# Tuning a nanobody against the twinfilin ADF-H domain

The starting design was a 115-residue nanobody that had no well-defined way of sitting on its target, an ADF-H domain of the actin-binding protein twinfilin from Drosophila melanogaster. All structures and outcomes here were computed, so each verdict reflects a predicted interface and not a measured affinity.

Target sequence: EQLAKVFGKAKNGKFRVIKVSIENEQLSCGATAETKKDWERDYDKLIGPLLEKDVPCYILYRLDAKIPLGYSWLLISWTPDTASIRQKMVYASTKATLKTEFGSAYITEELHATTLDECTLEGYR

Starting nanobody: QLQLVESGGGLVQAGGSMRLSCAASRNILDYYMGWHRQAPGKQRELVAKIVDDATIYADSVKGRFTISRDNTKNTVYLQMNSLKVEDTAVYYCAAEDYSTRDTYWGQGTQVTVSS

Computed backbone of the complex, before any changes:
Amino acid sequence: EQLAKVFGKAKNGKFRVIKVSIENEQLSCGATAETKKDWERDYDKLIGPLLEKDVPCYILYRLDAKIPLGYSWLLISWTPDTASIRQKMVYASTKATLKTEFGSAYITEELHATTLDECTLEGYR
Amino acid sequence: QLQLVESGGGLVQAGGSMRLSCAASRNILDYYMGWHRQAPGKQRELVAKIVDDATIYADSVKGRFTISRDNTKNTVYLQMNSLKVEDTAVYYCAAEDYSTRDTYWGQGTQVTVSS
């Protein structure tokens, strides 16, 4: 499905989390999950399982805090140390494009993570 | 050692349905259970994962596929509806240890969707 449509559905409440990857130098939606409970209870059930040990990705995670545009979002840049140098560079340089395509005003929290512990709820806090 | 055996694959017409099963040799409560698939000439991709009562789906199968599990039988299922030719692939059951993130794979089951 086109990434812009996925982002639109997410902002309307369809998704709790979106995994975004870079394929052929283009942003692509890899996976989504819907809301089950509040953002704190959903966090460890959804984020960790989406991460691949050696493969970078972006995670857009909806927090329940309201902003004038809707709900606020967390952006996680998952760049494990074991990823190739090329992948690390591509994900580092593409983050600004992702923020623009999703809408920078929706992203109120950012996390850069290289270890799985950083991506747990405890690690976020 | 955890072993996974997939079953239920085969040939199906586009628009049809198929249910895959994955029997685990032991308790699956400490694993992220899921399904992946690999089409010819492509890399293996996530299809679905289940964690407790939460489910995660690849965008390409959302609304058509349903992952579920029966902990009493140590079995995970993938119900595939509205199948498309693009769903043709070898489907693999995966168990990912929550703490080590080591992944155990089944041998795979072929799903072929004909037009």

Residues are numbered sequentially along each chain, not by an antibody scheme. Each design was made from the best one so far, called the baseline, and compared with it.

## 1. T100S

T100S removed a methyl group from binder Thr100 in CDR3, which had no identifiable partner on the target. Per the model, the substitution probably left recognition about as it was. The nanobody's placement remained uncertain, and so small a change presumably offered nothing to anchor it. The starting design stayed the baseline.

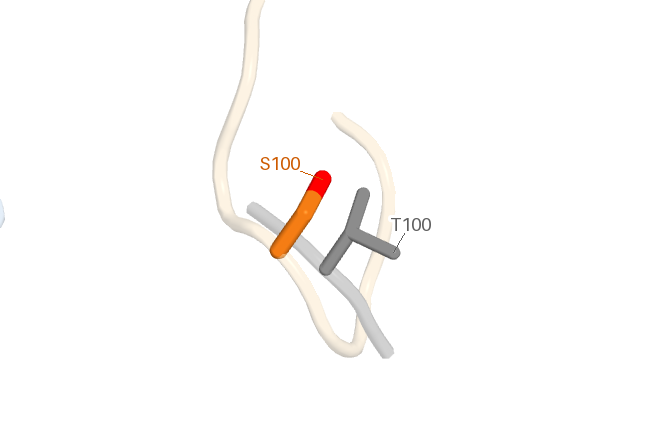
Close-up of T100S, with the old side chain gray and the new one orange; target residues, blue in close-ups, are too distant to appear. In every panel, a dashed line is a polar contact in that particular model; only those that persist from model to model count as bonds in the text.

## 2. V51Y

V51Y exchanged the binder's small, branched Val51 in CDR2, also without assignable contacts, for a large aromatic residue. The binder with this substitution was predicted to be a weaker hit than the baseline. It could not be placed reliably either, so contacts could not explain the decline. Valine was retained.

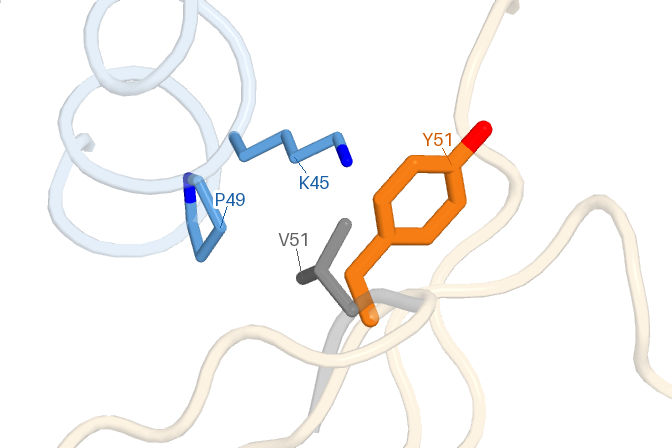
V51Y, shown with target Lys45 and Pro49.

## 3. I56F

I56F put an aromatic ring in place of binder Ile56 in CDR2, whose partners were likewise undefined. Binding was evaluated computationally, and the substitution hurt it. No settled arrangement emerged. Both side chains are hydrophobic, so size or shape may have mattered, and the change was dropped.

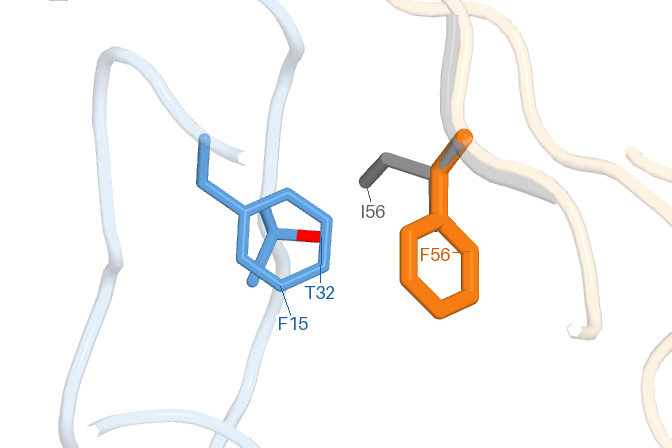
I56F near target Phe15 and Thr32, with the old binder superimposed on the new pose.

## 4. T55E, I56F and D102T

This design combined T55E and I56F in CDR2 with D102T in CDR3, adding a negative charge to one loop and removing one from the other. None of the replaced residues had dependable contacts. With these substitutions, affinity was expected to decrease. The complex remained ill-defined. I56F had been unfavorable alone and may have contributed again, but the effects of the other two could not be separated. None was carried forward.

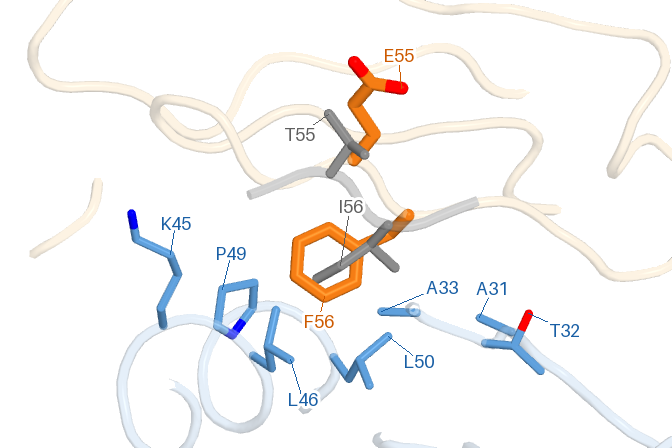
I56F and T55E, shown with target residues including Thr32, Ala33, Leu46 and Leu50.

## 5. V51P, A54S and T55E

V51P, A54S and T55E introduced a rigid ring, a hydroxyl and a carboxylate into CDR2, which so far had no defined footing. Per the model, together they probably enhanced recognition by a large margin, and this design became the baseline.

The nanobody now sat in a definite position. Its Pro51 rested against target Lys45 and Pro49, in a helical region. Binder Ser54 grazed target Lys36, Lys45 and Leu46, while binder Glu55 brushed target Thr32, Ala33 and Glu34, where a strand runs into a loop. CDR2 may have taken a shape that suited this surface, but no single substitution could be credited from this comparison.

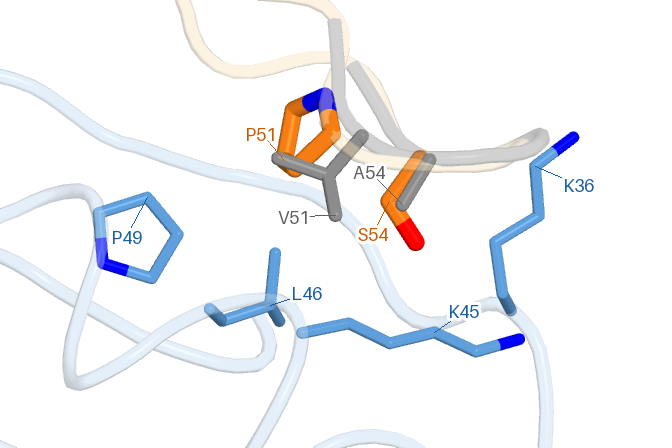
V51P and A54S, shown with target Lys36, Lys45, Leu46 and Pro49.

## 6. E55D

E55D shortened binder Glu55, which lightly touched target Thr32, Ala33 and Glu34, by one methylene while keeping its charge. The resulting binder was a far weaker predicted hit than the baseline and lost its defined position. Negative charge alone was evidently not enough. Glutamate's reach or backbone preferences may have mattered, although its light contacts did not explain so large an effect. Glu55 stayed.

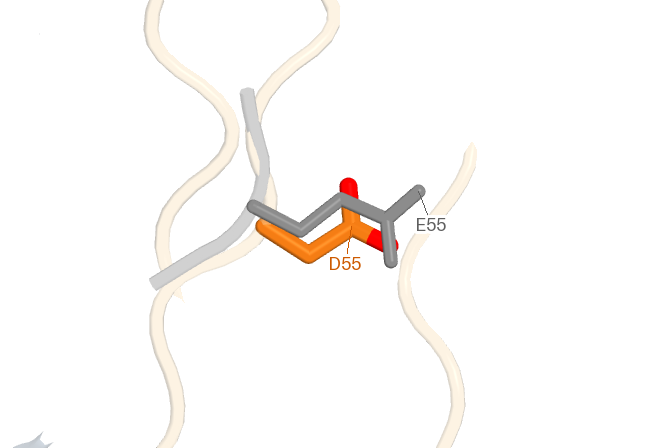
E55D, with no target residue near enough to be drawn.

## 7. D52E, I56T and R101L

D52E lengthened binder Asp52, which lay against target Lys45 and formed a salt bridge with it. I56T put a polar residue in place of binder Ile56, which nestled against target Leu46 and Leu50. In CDR3, R101L replaced Arg101, which leaned on target Leu116. When binding was modelled, the combination hurt it badly and was discarded.

The nanobody adopted a different pose. Its Glu52 met target Leu69 and made a backbone hydrogen bond to target Tyr106, while its Thr56 and Leu101 found no lasting partners. Altered salt-bridge geometry or lost hydrophobic contact could have undermined the earlier arrangement, but the responsible substitution was not isolated.

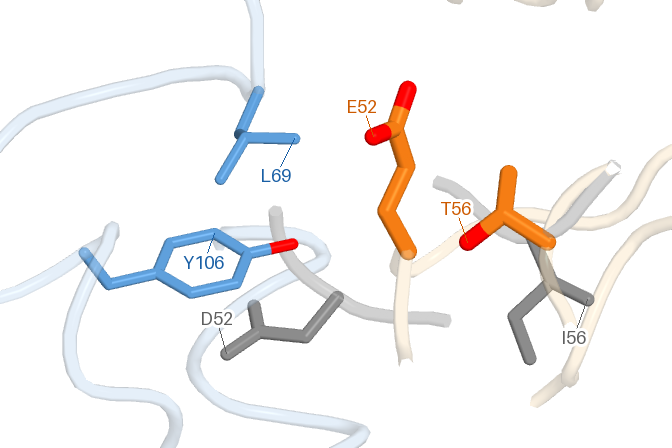
I56T and D52E with target Leu69 and Tyr106, the old binder superimposed on the new pose.

## 8. D53Y

D53Y replaced binder Asp53, another CDR2 salt-bridge partner of target Lys45, with a bulky neutral residue. Affinity was predicted to fall sharply as a result. The nanobody no longer settled on the target, plausibly because tyrosine could not replace the charge pairing or was too large for the site. The baseline kept its aspartate.

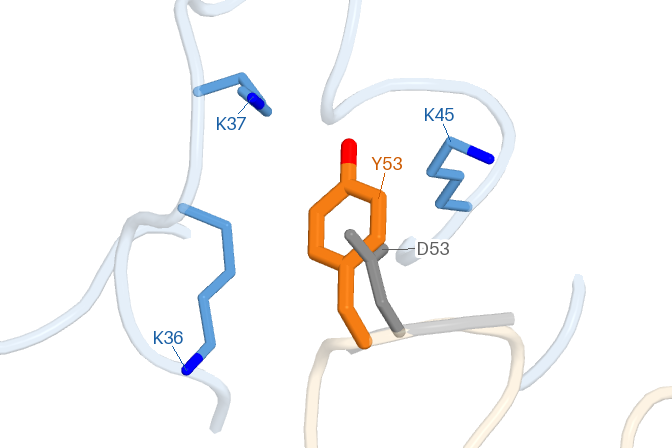
D53Y, shown with target Lys36, Lys37 and Lys45.

## 9. Y57N

Y57N altered binder Tyr57 in CDR2, whose backbone was hydrogen-bonded to that of Thr32 in the target's strand. Per the model, the substitution probably impaired recognition severely, and no reliable placement remained. Asparagine has the same backbone groups, so that bond alone did not explain the loss. The aromatic ring may have supported the local fold that presented the backbone to the target. Tyr57 was retained.

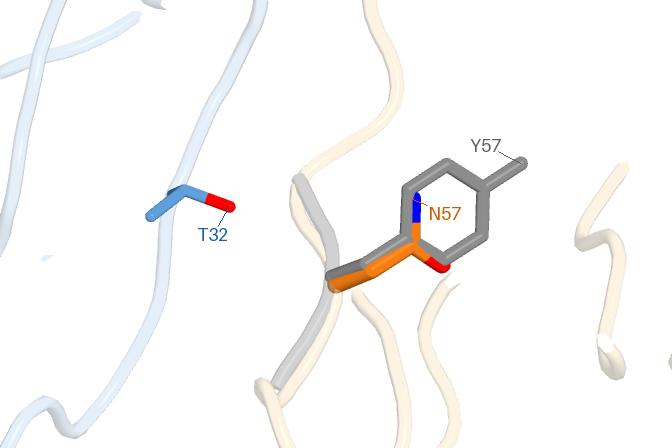
Y57N, shown with target Thr32.

## 10. S99K

S99K placed a long, positively charged side chain at binder Ser99, a CDR3 position with no persistent target contact. The binder with S99K was a stronger predicted hit and became the baseline. Lys99 had no persistent partner either, so direct contacts did not account for the gain. Longer-range electrostatics or a shift in loop conformation were possible causes.

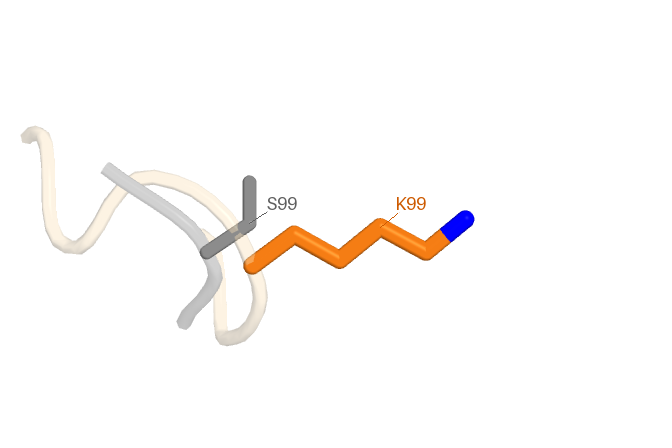
S99K, with no target residue within drawing distance.

## 11. S54A

S54A restored the starting alanine in place of binder Ser54, which skimmed target Lys36, Lys45 and Leu46. Binding was evaluated in the model, and the reversion neither helped nor hurt appreciably. Ala54 fitted against target Lys45, suggesting that a small side chain sufficed and the hydroxyl was dispensable. The baseline kept Ser54.

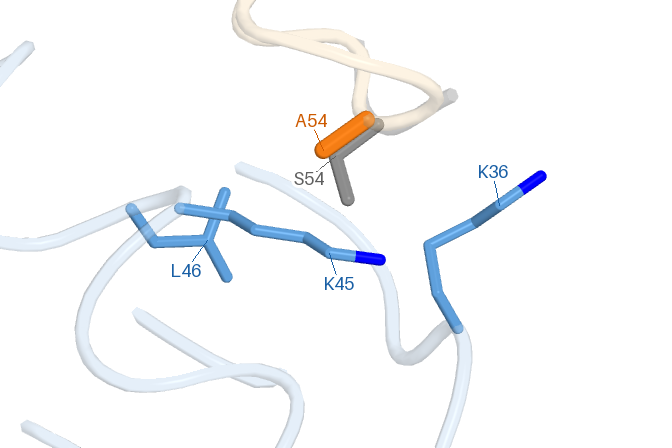
S54A, shown with target Lys36, Lys45 and Leu46.

## 12. P51V

P51V returned binder Pro51, seated against target Lys45 and Pro49, to the starting valine. With this substitution, affinity was expected to increase, and the design became the baseline.

Val51 touched the same target residues. It may have fitted them more closely or relaxed the loop's backbone, without the bulk of the tyrosine tried earlier. A substitution can thus belong to a successful group without being useful itself. Together with design 11, this pointed to T55E as the likeliest source of the gain in design 5, although it was never tried alone.

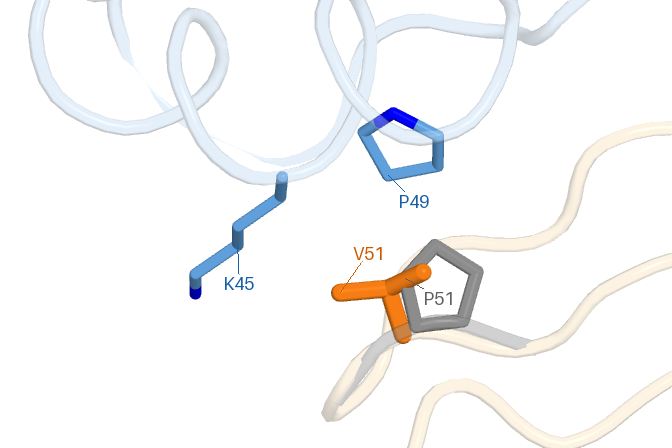
P51V, shown with target Lys45 and Pro49.

## 13. Y32F

Y32F removed the hydroxyl from binder Tyr32 in CDR1, which lay against target Pro49. Per the model, this probably left recognition intact. Phe32 kept the contact, suggesting that the ring did the work, as is common where aromatic residues meet proline. The baseline was unchanged.

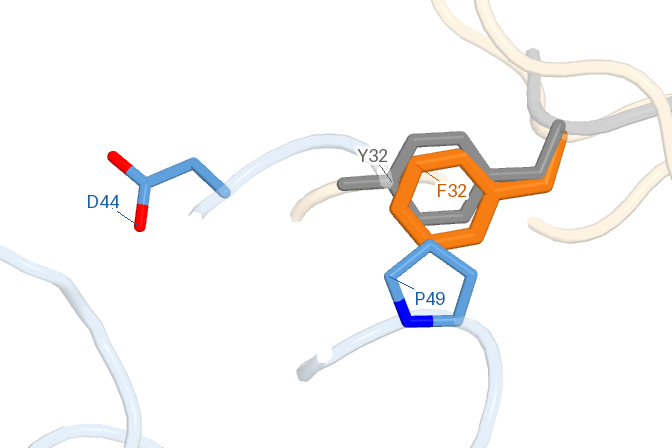
Y32F, shown with target Asp44 and Pro49.

## 14. S54T

S54T added a methyl group to binder Ser54, still in glancing contact with target Lys36, Lys45 and Leu46. This binder was predicted to be a far weaker hit than the baseline, and its position became uncertain. Since alanine and serine were both tolerated, threonine's branch close to the backbone probably crowded the site or distorted CDR2. Serine stayed.

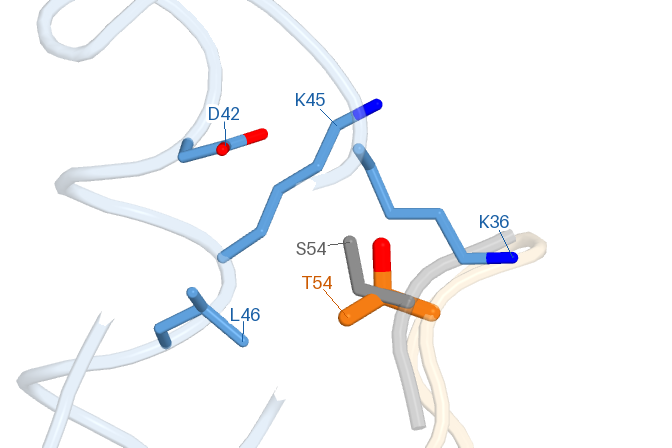
S54T, shown with target Lys36, Asp42, Lys45 and Leu46.

## The resulting nanobody and the target's preferences

Design 12 was the best overall. It differed from the start by A54S, T55E and S99K, ranked far above it, and had a confidently predicted interface.

Final nanobody: QLQLVESGGGLVQAGGSMRLSCAASRNILDYYMGWHRQAPGKQRELVAKIVDDSEIYADSVKGRFTISRDNTKNTVYLQMNSLKVEDTAVYYCAAEDYKTRDTYWGQGTQVTVSS

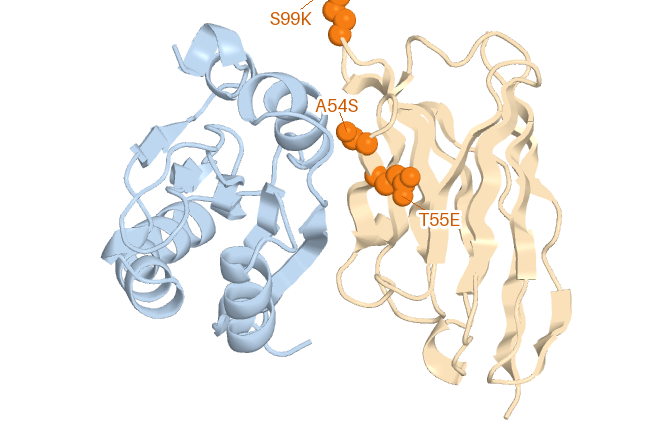
The whole final complex, with the target pale blue, the binder pale orange and the side chains that differ from the start as orange spheres.

The predictions favored an interface centered on CDR2. Binder Asp52 and Asp53 supplied carboxylates for target Lys45, and Asp53 also made a backbone hydrogen bond to target Lys36. Aliphatic side chains covered the helical region, with binder Val51 against target Lys45 and Pro49, and binder Ile56 against target Leu46 and Leu50. Target Pro49 also met an aromatic ring at binder position 32, and its backbone accepted a hydrogen bond from binder Lys49.

Along the target's strand, binder Tyr57 and framework Asp59 paired backbone to backbone with target Thr32 and Gly30, respectively. Binder Lys62 formed a salt bridge with target Glu1 and touched target Phe15, while binder Arg101 reached target Leu116 and the backbone of target Gly48. Of these binder residues, only Tyr57 was varied alone.

The predictions also favored binder residues with little direct contact: glutamate at 55, serine or alanine at 54, and lysine at 99. They argued against shortening Glu55, branching at 54, replacing Asp53 with tyrosine or Tyr57 with asparagine, and combining D52E, I56T and R101L. Aromatic residues at 51 and 56 were disfavored too, though they were tried only before the nanobody had a defined position.